The starting design was a 65-residue minibinder whose two helices lay across a helical face of its target, an HTH araC/xylS-type domain-containing protein from Acidobacteriota.

Target: MNKADSRDTADRLSAIVANSLDTQAKTQDLARQAYQSRTQFHRLFRIVVEETPGAMRRRLLLERAAYQLAHTGMSVTDVALDANYGSLEAFTRGFRKAFRISPSLYRRMRDPHFH

Starting design: MANLSLAEKGVLLRKAYNNYKAAQDPFMAAERDMSVPPEEVDRLFAEKEAEQKIFESVSEFLASL

In silico complex, binder last:
Amino acid sequence: MNKADSRDTADRLSAIVANSLDTQAKTQDLARQAYQSRTQFHRLFRIVVEETPGAMRRRLLLERAAYQLAHTGMSVTDVALDANYGSLEAFTRGFRKAFRISPSLYRRMRDPHFH
Amino acid sequence: MANLSLAEKGVLLRKAYNNYKAAQDPFMAAERDMSVPPEEVDRLFAEKEAEQKIFESVSEFLASL
């Protein structure tokens, strides 16, 4: 595949994203096709990205949580909710698994007054 | 556009992912380096978030085909 073919494909995708069309009459058929296509896409995703879409989403939310803890005044509870966790306990467990320390300690270590 | 092959989907996904990684790696390095000014960390985070949003939009679009 040459560069012109890749650019033409990218141009088509940009047009679709920028100019969403209403296809309400075909919604059920499109939903069925999207489900089948999504299963195939998830396999492709794992090959390219080397993690599942769900795992990547969780990692991305925890990276944002780390930034919020270190660089904003958001409460730990609000950070947990923004990361789509149902409880502070679940968030603390997930955060510690990813960052090796608790959210509260992470915030304290990034505080300029912390030793 | 309705006839994107699996290979074409893979190329587009990889390009969007590589753009995100190119923004993520500098942010993660800066977050670990206490000598980096907070303003620079903020800038790198904003760039990472922008590329992450683009990647997620491309990913969702391709998954719907």

Binding was never measured, and all structures and outcomes described here were computed.

The binder's Leu13, Tyr17, Phe55 and Leu62 covered a hydrophobic patch running from target Phe41 to Met56. In the middle, its Tyr20 and Gln24 hydrogen-bonded to target Glu63, and farther along its Phe27 and Phe45 rested on target Tyr67. Each step was compared with the parent, the best design up to that point.

As a result of L6Q and E8R, much predicted affinity was lost. Binder Leu6 had rested on target Gln40 and Leu44, while Glu8 had no lasting contact. The variant could not be placed reliably, and neither edit could be singled out.

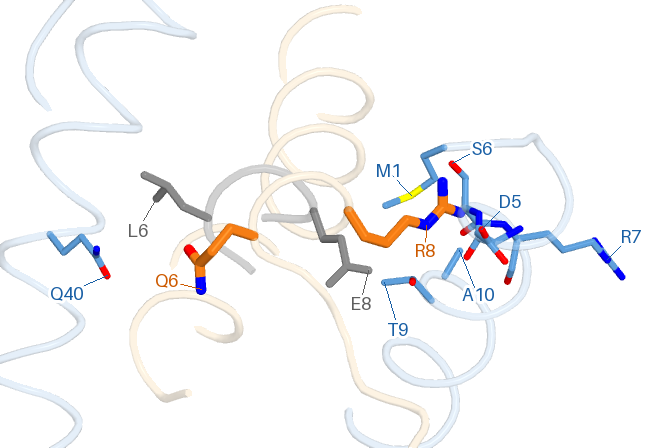
L6Q and E8R near target Asp5, Arg7 and Gln40, with old side chains gray, new ones orange and target residues blue. In every panel, a dashed line is a polar contact in that particular model; the discussion ignores those that don't recur across predictions.

In the F55L variant, the modelled bond with the target was far weaker than in the parent. The binder's Phe55 had packed against target Phe45 and Met56, and with leucine no dependable pose emerged. The smaller side chain probably left this hydrophobic surface poorly covered.

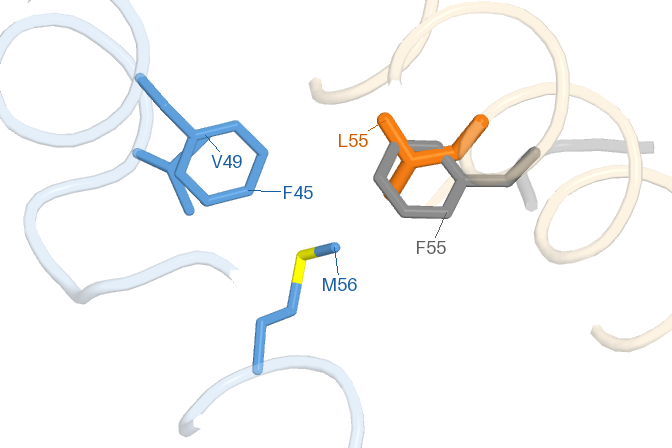
F55L beside target Phe45, Val49 and Met56.

The next step evaluated Q24H, giving a much tighter predicted binder that became the parent. The pose shifted, and histidine kept glutamine's hydrogen bond to target Glu63 while also packing against that residue. A flat ring with a polar edge seemed to suit this site.

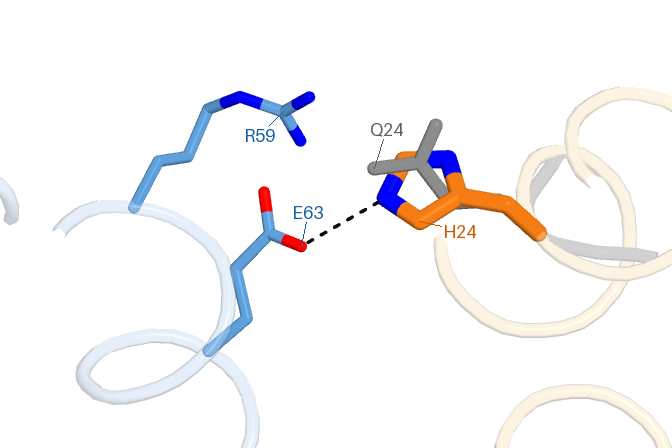
Q24H beside target Arg59 and Glu63.

When L6F and F45L were applied, computed binding went down. Binder Phe6 added a contact with target Arg43, but Leu45 gave up phenylalanine's contact with target Arg64, keeping only target Tyr67. The loss may have outweighed the gain.

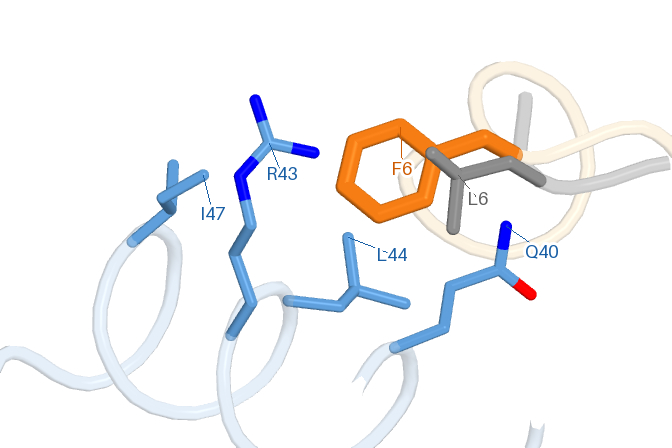
L6F among target Gln40, Arg43, Leu44 and Ile47.

R14W with V41L was expected to weaken binding greatly. Tryptophan lay on target Val48 as arginine had, while binder Leu41 kept target His71 but lost target Tyr67. Binder Leu6 also left target Leu44. These modest changes did not clearly explain so large a drop.

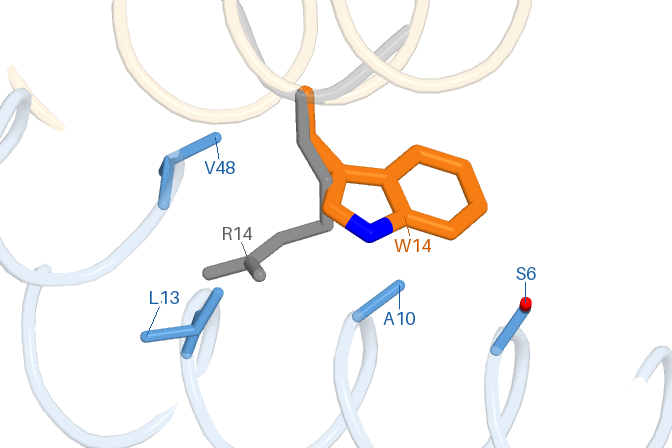
R14W near target Ser6, Ala10, Leu13 and Val48.

With L13F and A63F, predicted affinity was essentially neither gained nor lost, and the parent stood. Binder position 13 traded target Phe41 for Val49, while position 63 extended from target Phe41 to Gln40 and Leu44. Other packing disappeared, so the added bulk apparently just redistributed contacts.

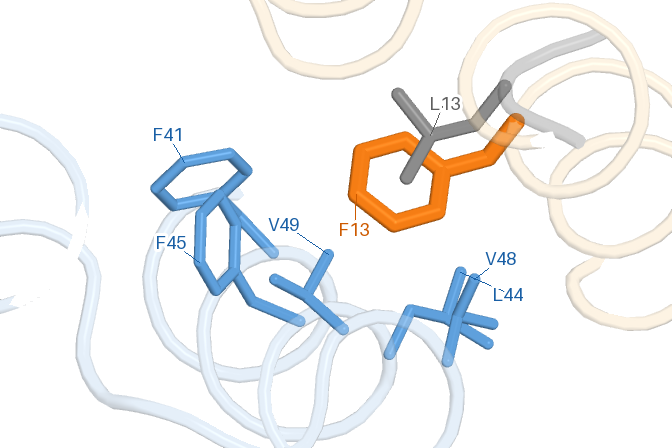
L13F among target Phe41, Leu44, Phe45, Val48 and Val49.

In the variant carrying E49Y and E60D, modelled binding was weaker than in the parent. Tyrosine packed against target Arg64, which glutamate had only grazed, and binder position 60 stayed out of contact. The pose shifted, however, and binder Leu13 lost target Leu44, a possible source of the cost.

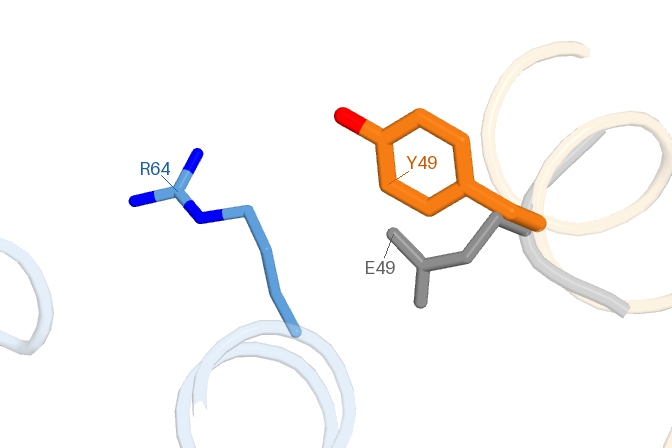
E49Y beside target Arg64.

F45L was then evaluated alone and gave a much looser predicted binder. Leucine again held target Tyr67 without reaching Arg64, and binder Val41 lost target His71. The phenylalanine ring was probably needed to span this surface, which would also account for the decline when F45L accompanied L6F.

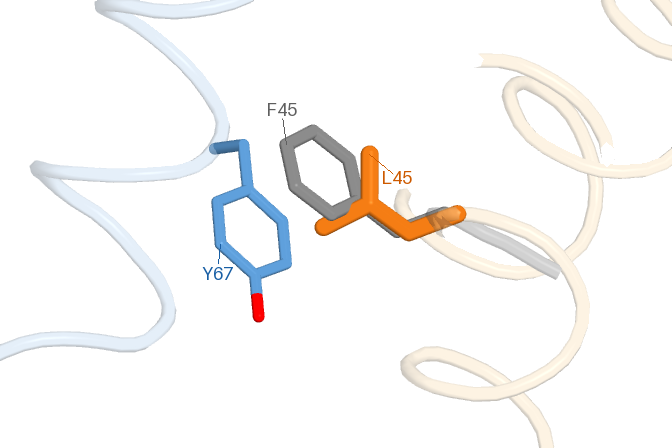
F45L beside target Tyr67.

When Y17F was applied, computed binding stayed about flat, and the edit was not kept. Phenylalanine retained tyrosine's contacts with target Val49 and Met56 and added Val48. Among such nonpolar neighbors, the hydroxyl appeared dispensable.

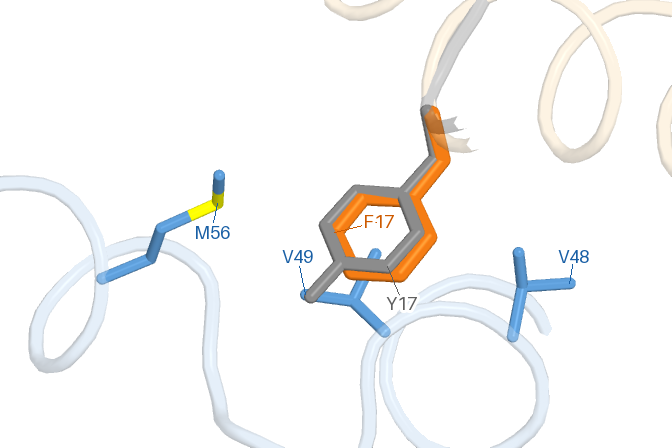
Y17F against target Val48, Val49 and Met56.

L6A with E56A was expected to leave binding much as it was, so the parent remained. Binder Ala6 only brushed target Leu44, where leucine had packed, and Ala56 lost glutamate's marginal contacts with target Arg57 and Leu60. Neither original side chain seemed essential, although new packing of binder Ser59 on target Phe41 may have compensated.

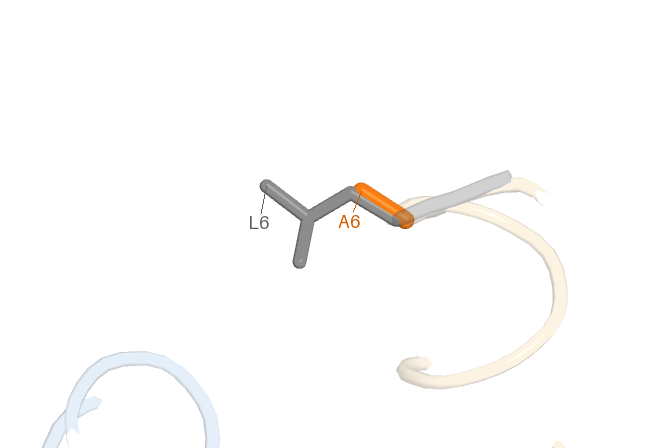
L6A, with no target residue near enough to be drawn.

As a result of D42N, predicted affinity hardly moved, and aspartate was retained. Both side chains hydrogen-bonded to target Tyr67, suggesting that this contact did not require a negative charge.

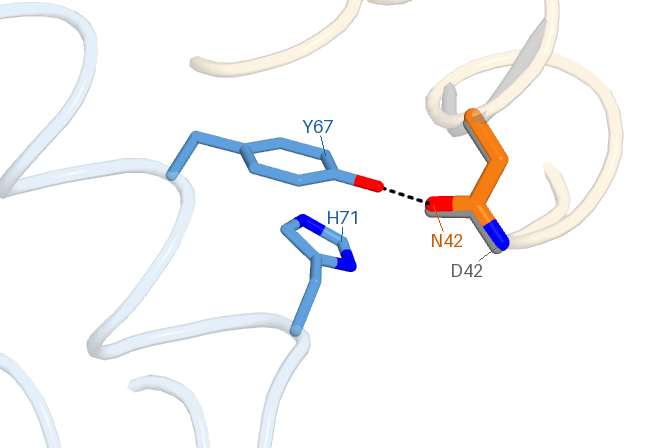
D42N beside target Tyr67 and His71.

In the R14D and D42V variant, the modelled association was far weaker, with no trustworthy pose. Valine could not supply aspartate's side-chain hydrogen bond to target Tyr67, and binder Asp14 lacked the long chain that arginine had laid on target Val48. Either edit could have been responsible.

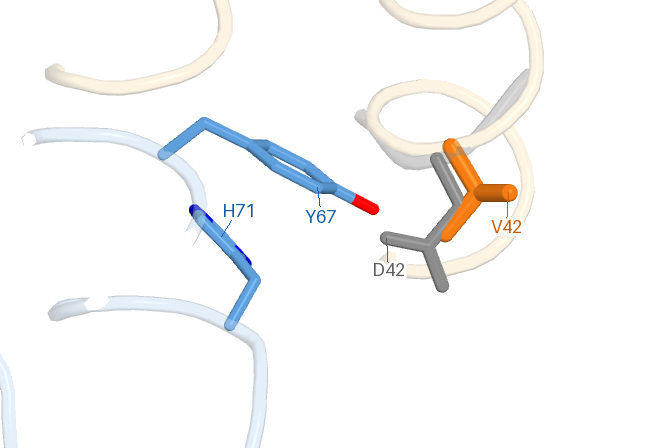
D42V near target Tyr67 and His71.

K9E and L62K were evaluated together and gave a far looser predicted binder in a shifted pose. Binder position 9 met the target only lightly before and after, whereas Lys62 abandoned leucine's contact with target Phe41. A charge plausibly fitted that aromatic surface badly, though the charge reversal of K9E may also have mattered.

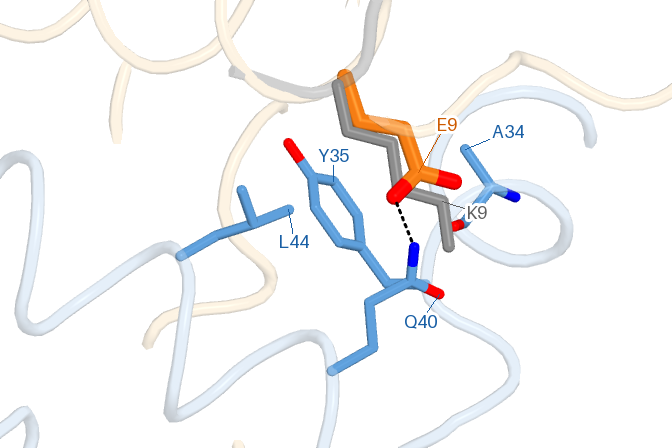
K9E near target Ala34, Tyr35, Gln40 and Leu44.

When H24K was applied, computed binding fell steeply. Lysine still lay against target Glu63, but it lost histidine's hydrogen bond and brought a positive charge close to target Arg59. The missing bond and the likely repulsion seemed to outweigh any attraction to the glutamate.

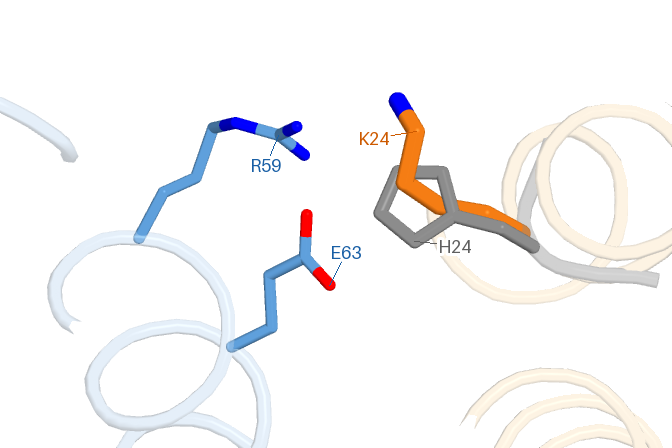
H24K beside target Arg59 and Glu63.

H24Y with E31F was expected to improve binding, and both edits were carried forward. Binder Tyr24 preserved histidine's contacts with target Glu63 and added a hydrogen bond to target Arg59. Binder position 31 gave up a salt bridge to target Arg110 and a hydrogen bond to Tyr106, but its new ring settled against target Ala66, Tyr67, Ala70, His71 and Arg110. Either ring, or both, could have supplied the gain.

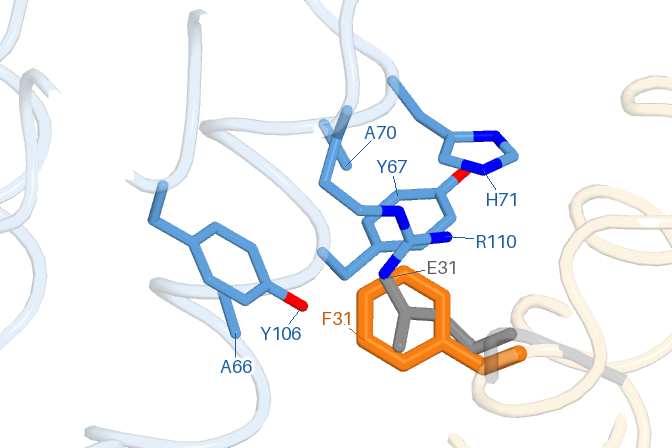
E31F among target Ala66, Tyr67, Ala70, His71, Tyr106 and Arg110.

As a result of Y24K and M28R, a great deal of predicted affinity was lost. Lysine again sat near target Arg59, without tyrosine's hydrogen bonds, and binder position 28 moved from target Glu63 to Phe99. In the altered pose, binder Phe31 parted from target Tyr67, Ala70 and His71, which probably compounded the damage.

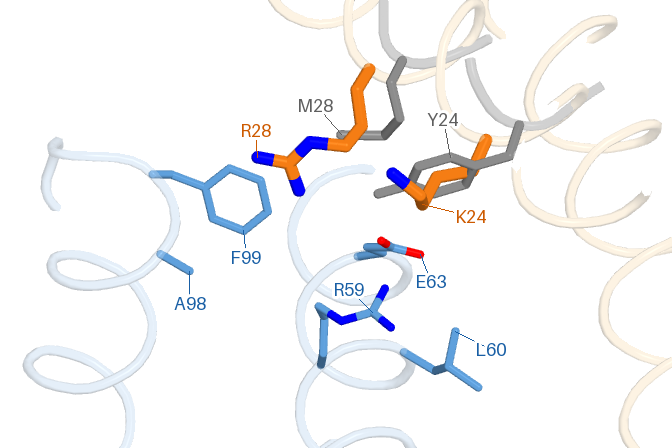
Y24K and M28R near target Arg59, Glu63 and Phe99.

In the Y24I and E56G variant, modelled binding was much weaker, and the binder's placement was uncertain. Isoleucine could not reproduce tyrosine's hydrogen bonds to target Arg59 and Glu63. Binder Glu56 had no stable partner in the parent, but glycine there may have loosened the second helix.

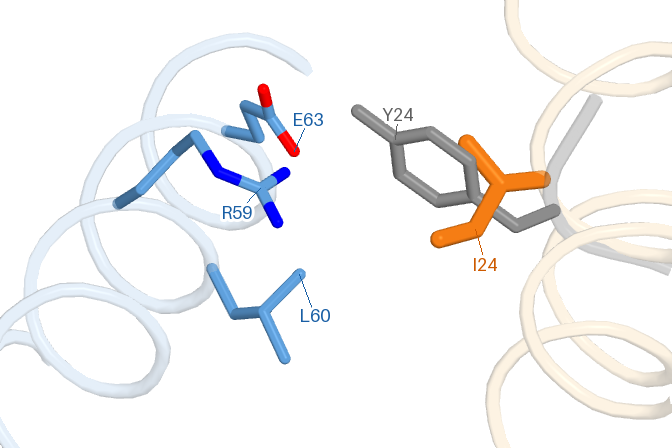
Y24I near target Arg59, Leu60 and Glu63.

N18E and Y20F were evaluated next, giving a tighter predicted binder that became the parent. Binder Phe20 covered target Met56 and Leu60 as tyrosine had, and binder Tyr24 now reached target Leu60 too. Position 18 of the binder made no lasting contact in either form. Removing the hydroxyl may have suited the nonpolar surface, although an indirect effect of the new charge was also possible.

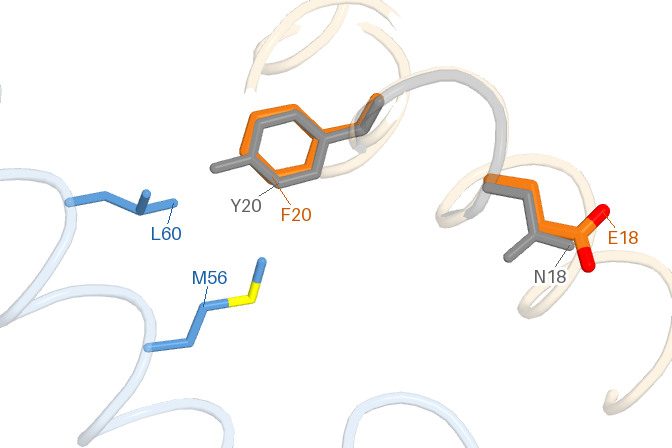
Y20F and N18E, with target Met56 and Leu60.

When F20Y and F55L were applied, computed binding went down. Binder Tyr20 kept the same partners, but Leu55 held only target Met56 and lost target Phe45. Binder Tyr24 also slipped off target Leu60. The decline agreed with that of F55L alone, though the restored hydroxyl may have contributed.

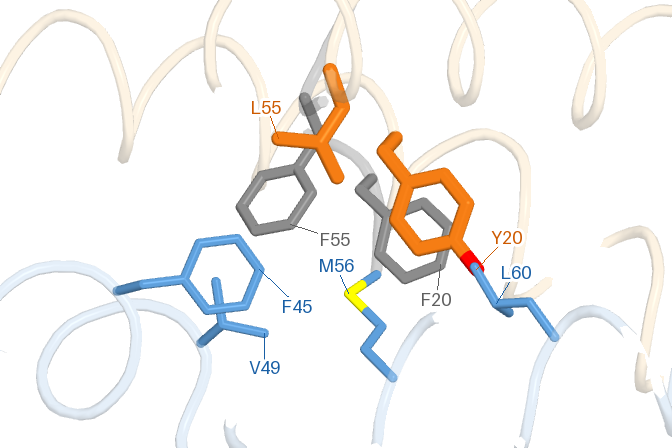
F20Y and F55L near target Phe45, Val49, Met56 and Leu60.

The best design overall carried N18E, Y20F, Q24Y and E31F relative to the start. It was predicted to bind far better than the starting design, with a confidently modelled interface.

Final design: MANLSLAEKGVLLRKAYENFKAAYDPFMAAFRDMSVPPEEVDRLFAEKEAEQKIFESVSEFLASL

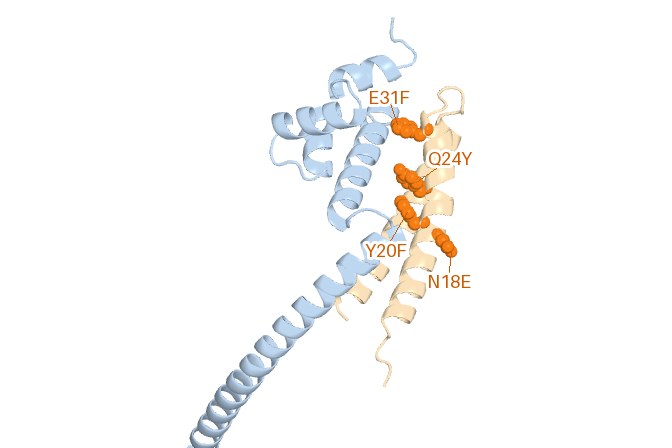
The final complex, with the target pale blue, the binder pale orange and side chains differing from the start as orange spheres.

The predictions favored a binder with large nonpolar side chains on either side of a polar center. At that center, binder position 24 did best with a hydrogen-bonding ring, histidine or tyrosine, facing target Arg59 and Glu63. Phenylalanine was clearly preferred to leucine at binder position 55, against target Phe45 and Met56, and at binder position 45, against target Arg64 and Tyr67. The best design also had phenylalanine at positions 20 and 31 and leucine at 62, though the evidence for these came from paired edits.

Binder position 17 accepted tyrosine or phenylalanine, and position 42 aspartate or asparagine. The predictions argued against lysine near target Arg59 and against shrinking the rings at binder positions 45 and 55. Less directly, they disfavored a charge at binder position 62 and side chains unable to hydrogen-bond at positions 24 and 42.